# Side-chain requirements of a minibinder against PurS

PurS is a subunit of phosphoribosylformylglycinamidine synthase, an enzyme of purine biosynthesis. The protein studied here came from Alicyclobacillaceae. Its binding site combined helix, strand and loop residues, with hydrophobic patches lying beside polar and charged groups.

Target sequence: MKFEVKVRVWLKPSVFDPQGRAVENALHTLGYGDVDRVRVGKYMELAVEAADRAEAEAKVAEMCERVLCNPVVETYDFTLAAAGAAKAGDGQ

The binder was a 63-residue miniprotein that met this site with two helices.

Starting sequence: SPELARRMRELEAIKRAGNRLVERGARGELSPEEFLRQFFQYDDNLMDAIAAVLEAMREEARQ

All structures and binding outcomes described here were computed predictions rather than measurements, and experiments would be needed to confirm them. Each variant was built on and compared with the working design, the best sequence up to that point. Substitutions always refer to the binder.

## The target's V67 patch and K42

The first variant combined M8E and K15Y. M8 had rested on target V67, while K15 had hydrogen-bonded to the backbone of target R66 and C69 and, through its own backbone, to target N70. The calculation strongly disfavored the pair and gave no reliable binding mode. Placing a charge against valine and removing the lysine's amino group were both plausible causes.

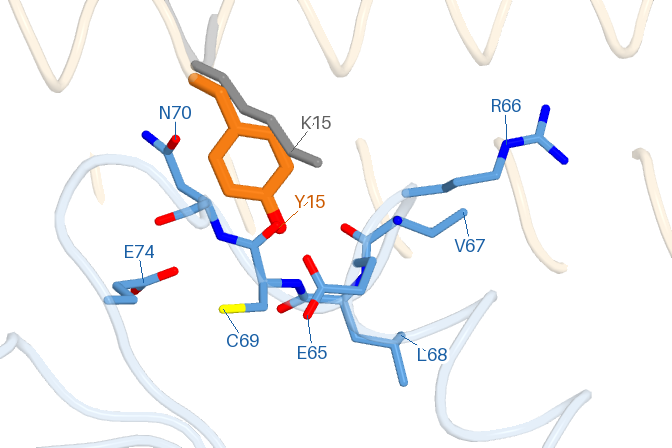
K15Y, overlaid on the earlier pose near target R66, C69 and N70, with the old side chain gray, the new one orange and target residues blue. Only one of the repeated predictions is pictured each time, with dashes for its possible hydrogen bonds; some don't hold up in repeat predictions, and the text doesn't count them.

D43E lengthened the acid that formed a salt bridge with target K42. Predicted binding was essentially unchanged, and the substitution was not retained. Glutamate kept the bridge but lay near the like-charged target E74, and binder M47 lost contact with target K42, so any benefit of the longer reach may have been offset.

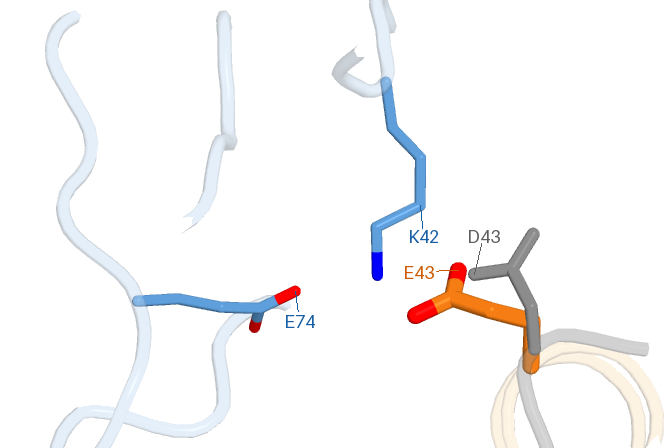
D43E beside target K42 and E74.

M47E and L54Y replaced a methionine lying against target K42 and a leucine grazing target V67 and L68. This variant was expected to be a much weaker binder. It could not be placed with confidence, leaving open whether the added charge or the bulkier ring was responsible.

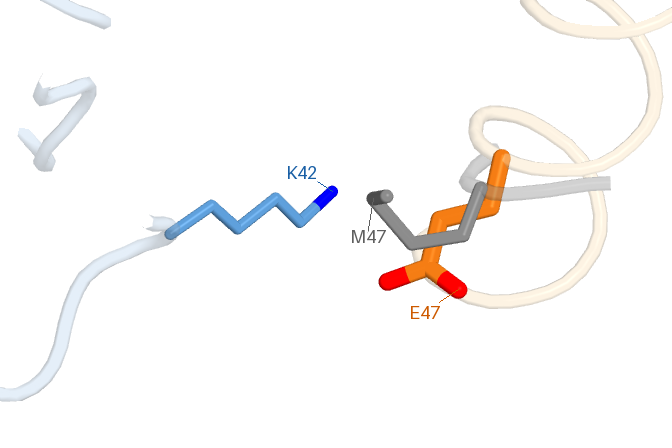
M47E beside target K42.

L11F enlarged a binder residue in contact with target V67, and D43R reversed the charge paired with target K42. The predicted effect was strongly negative, and no dependable complex emerged. Repulsion between arginine and lysine was a likely contributor, although crowding by the phenylalanine could not be excluded.

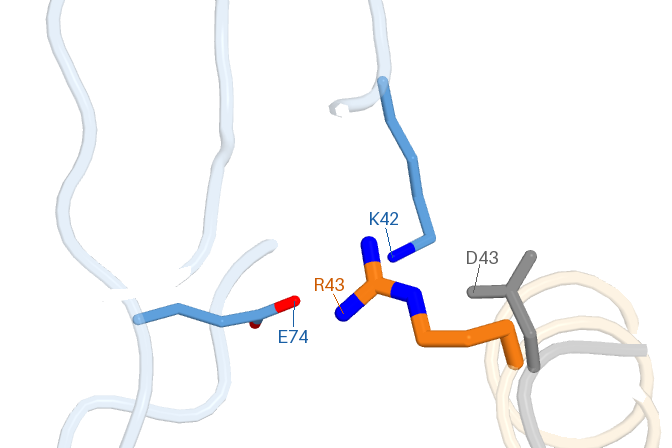
D43R, overlaid on the earlier pose, with target K42 and E74.

M8Y altered the methionine on target V67, alongside L46D at a leucine that only brushed target K42. Much weaker binding was predicted, with no settled orientation. The ring may have fitted poorly, or aspartate, which has a low helix propensity, may have destabilized the second helix.

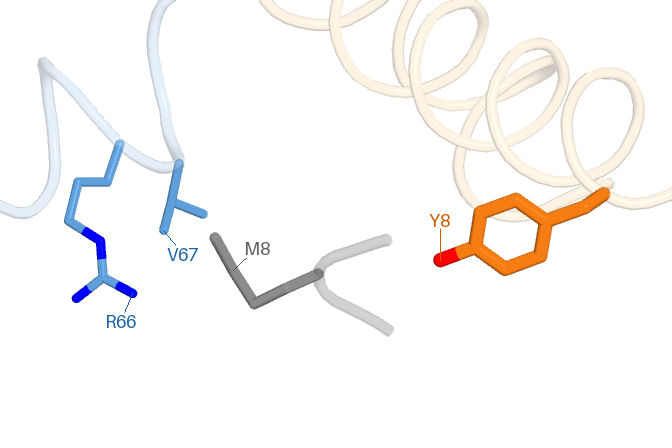
M8Y, superimposed on the earlier pose, with target R66 and V67.

## The hydrophobic surfaces around target P18 and V67

F39L exchanged the aromatic ring lying on target L11 and P18 for a smaller, branched side chain. It was disfavored by the calculation, and the binder's placement became uncertain. Because leucine is also hydrophobic, the result suggested that this surface needed a larger or flatter partner.

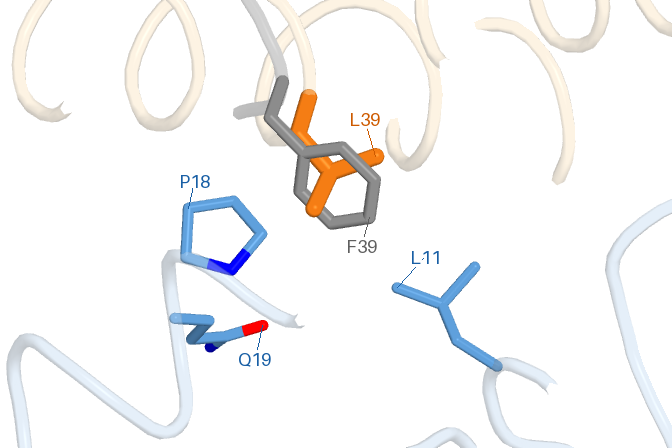
F39L among target L11, P18 and Q19.

M8I and E12Y changed the methionine against target V67 and a glutamate at the fringe of target R66. Together they had a large negative predicted effect. No well-defined complex was available to explain it, and neither substitution could be blamed individually.

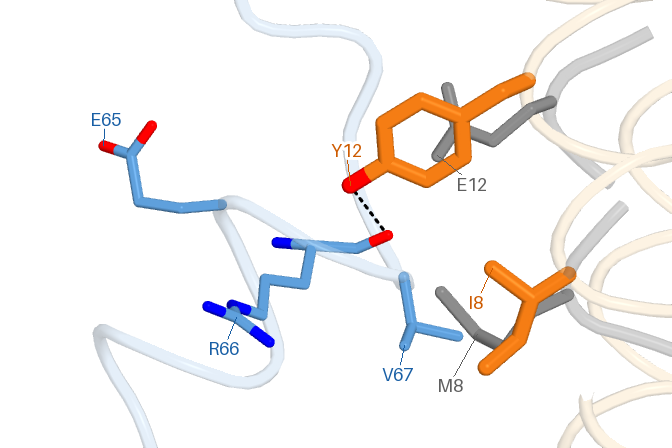
M8I and E12Y near target E65, R66 and V67.

F39W enlarged the ring on target L11 and P18, while L54M replaced the leucine skimming target V67 and L68. The variant was expected to be a stronger binder and became the working design. W39 kept the same partners, and M54 lightly touched target M63 as well as V67 and L68. Broader coverage by the indole would fit the loss predicted with leucine, but its contribution was not separated from that of M54.

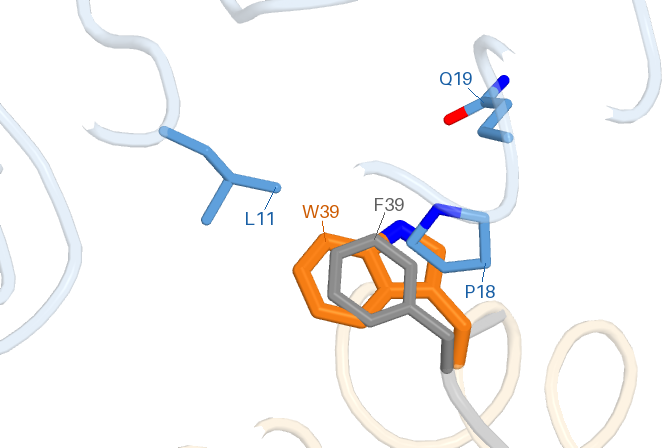
F39W with target L11, P18 and Q19.

## The target's loops and their neighbors

L36I altered the branching of a residue resting on target Q19 and A22, and D43L removed the acid facing target K42. The calculation heavily disfavored this combination and found no convincing arrangement. Loss of the salt bridge was a reasonable explanation, though isoleucine may also have suited the helix less well.

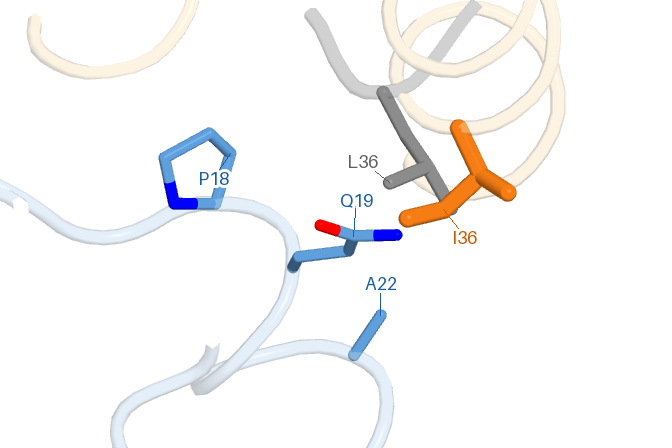
L36I near target P18, Q19 and A22.

N19Y replaced an asparagine that hydrogen-bonded to target N70 and touched target V72, while V22K replaced a valine against target V15. The result was expected to be a far weaker binder, and its position was unresolved. These loops probably had little tolerance for a large ring in place of a compact amide, for a charge at a nonpolar contact, or for both.

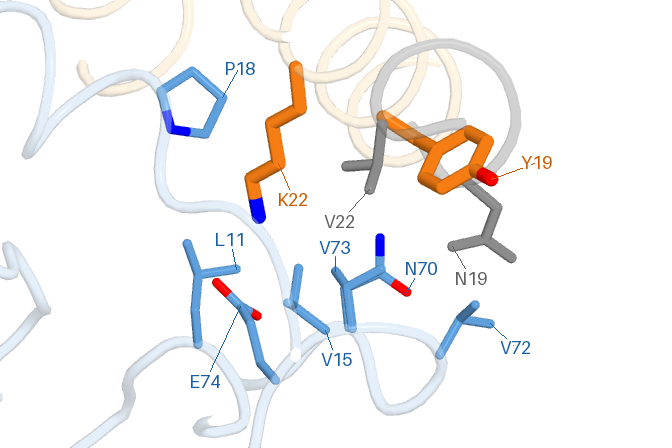
N19Y and V22K with target V15, N70, V72 and V73.

K15S shortened the lysine that reached the backbone of target R66 and C69. On its own, it had a strongly negative predicted effect and left no credible binding mode. Serine was presumably too short to reach the carbonyls near the end of the target helix, where a positive charge is also generally favorable.

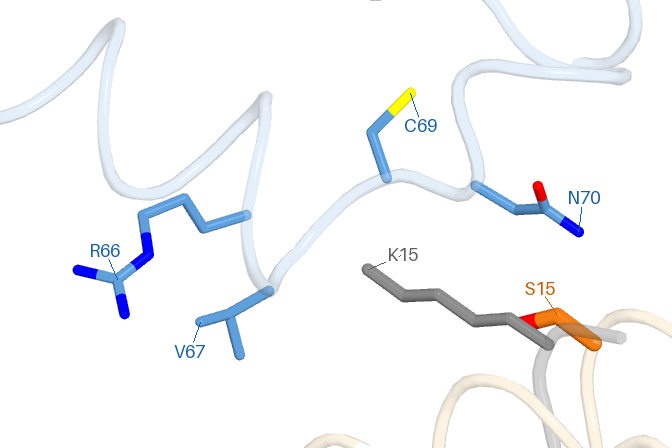
K15S opposite target R66, V67, C69 and N70.

F35Y added a hydroxyl to the ring lying against target F16 and P18. The calculation strongly favored it, and it joined W39 and M54 in the working design. Tyrosine touched the same residues without a new hydrogen bond to the target, so the contacts did not explain the gain.

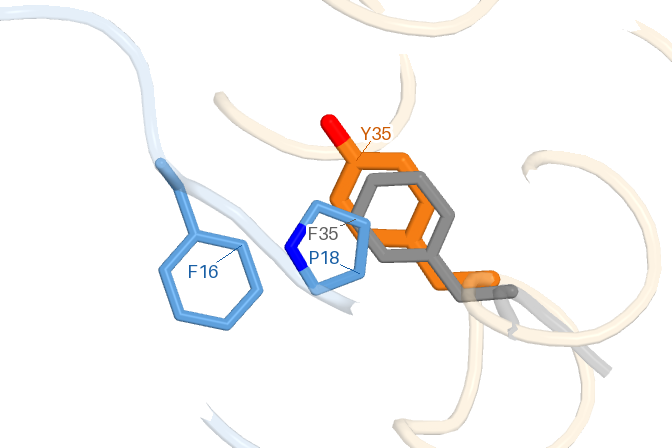
F35Y beside target F16 and P18.

N19D made the partner of target N70 and V72 acidic, while D43H replaced the acid bridging to target K42. Predicted binding fell sharply, and the complex was poorly defined. Aspartate lacks the amide's hydrogen-bond donor and histidine lacks a negative charge, so either polar contact may have been disrupted.

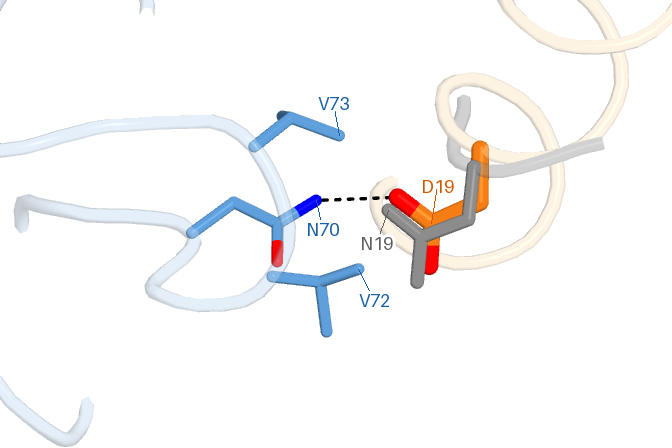
N19D with target N70, V72 and V73.

G18A added a methyl group at a binder position with no persistent target contact, and D43E extended the partner of target K42. The predicted effect was negative. A18 grazed target N70, the salt bridge persisted, and binder M8 gained contact with target R66. Since D43E alone had been neutral in the starting design, crowding by alanine near the loop was a possible cause.

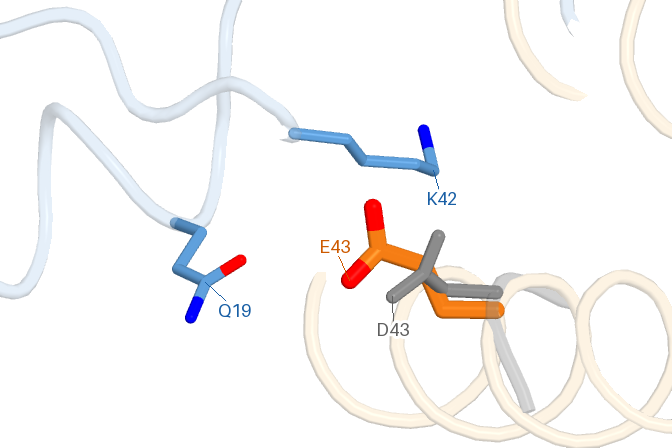
D43E near target Q19 and K42.

## The face of the binder's second helix

Y35L put an aliphatic side chain in place of the ring on target F16 and P18. The predicted effect was roughly neutral, and the working design kept tyrosine. Leucine maintained both contacts, suggesting that neither the ring nor the hydroxyl was essential. Why phenylalanine had fared worse remained unclear.

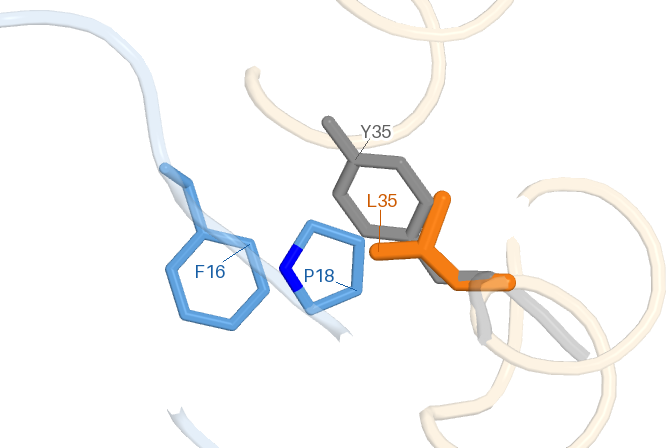
Y35L beside target F16 and P18.

F40L reduced the side chain lying on target Q19, and D43E again lengthened the acid paired with target K42. This variant was favored by the calculation, and both substitutions were carried forward. L40 still touched target Q19, and E43 kept the bridge despite nearby target E74. Binder Y42 regained a hydrogen bond to target N70 seen in the starting design, while binder M47 lost contact with target K42. The smaller leucine may have let the helix settle differently, but it was never tested alone.

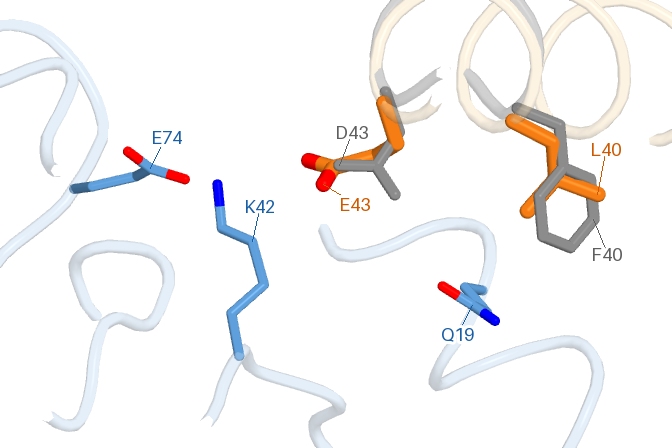
F40L and D43E with target Q19, K42 and E74.

K15R replaced the lysine then bonded to the backbone of target R66, V67 and C69, and W39D replaced the indole on target L11 and P18. A much weaker binder was expected. Arginine preserved those backbone bonds, whereas D39 lost target L11, stayed on P18 and hydrogen-bonded to target Q19. Hydrogen bonds from binder positions 15 and 42 to target N70 disappeared, as did the contact of binder I50 with target V67. Reduced hydrophobic coverage would agree with F39L, although arginine may have contributed.

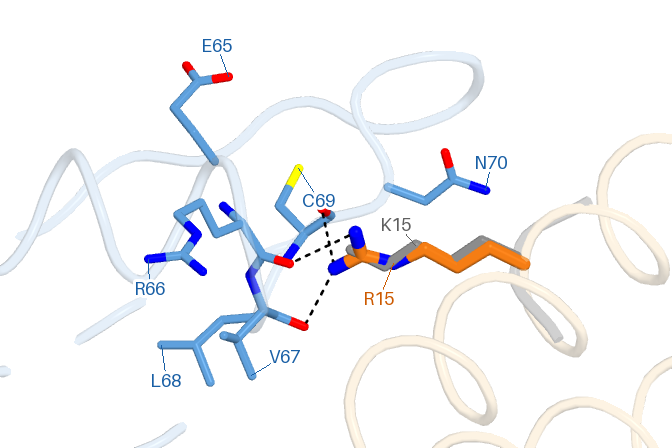
K15R among target R66, V67, C69 and N70.

L36M changed the leucine on target Q19 and A22, and I50K introduced a charge where isoleucine met target V67 and L68. The calculation disfavored the pair. M36 shifted to target P18 and Q19, and binder W39 also reached Q19. K50 touched target L68 and hydrogen-bonded to its backbone but left V67. Binder K15 and Y42 lost their hydrogen bonds to target V67 and N70, respectively. The new contacts apparently did not compensate for those lost.

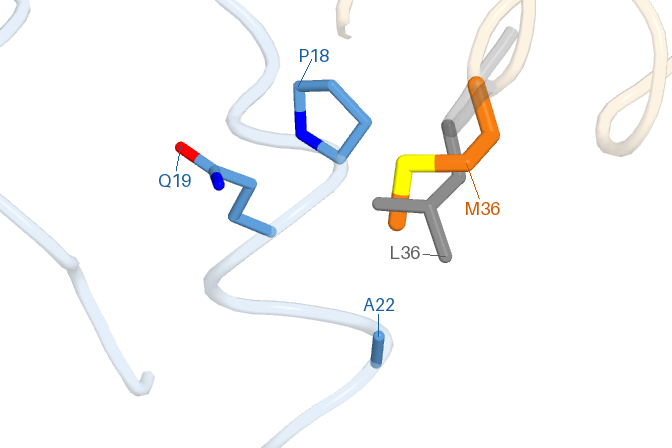
L36M near target P18, Q19 and A22.

## The interface as a whole

The best design carried F35Y, F39W, F40L, D43E and L54M. It was expected to be a much stronger binder than the starting sequence, and its interface was modelled with confidence.

Final sequence: SPELARRMRELEAIKRAGNRLVERGARGELSPEEYLRQWLQYEDNLMDAIAAVMEAMREEARQ

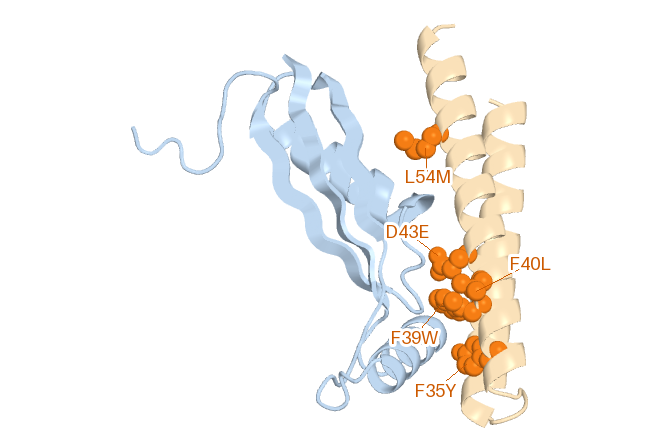
The final complex, with the target pale blue, the binder pale orange and side chains that differ from the start as orange spheres.

The predictions favored a binder with hydrophobic contacts on either side of a polar center. Around target P18, they preferred a large aromatic residue at binder position 39 and tyrosine or leucine at 35, with leucines at 36 and 40 in the best design. Binder L11, I50 and V53 covered target V67, and binder V22 met target V15 and V73. In the center, the favored designs had lysine at 15 to reach the target backbone, N19 and Y42 to hydrogen-bond with target N70, and either acid at 43 to pair with target K42.

The clearest changes to avoid, according to the calculations, were shortening K15 and shrinking the aromatic residue at 39. Variants that removed the acid at 43, replaced M8 or N19, or put charges at hydrophobic positions were also disfavored, although that evidence came only from paired substitutions.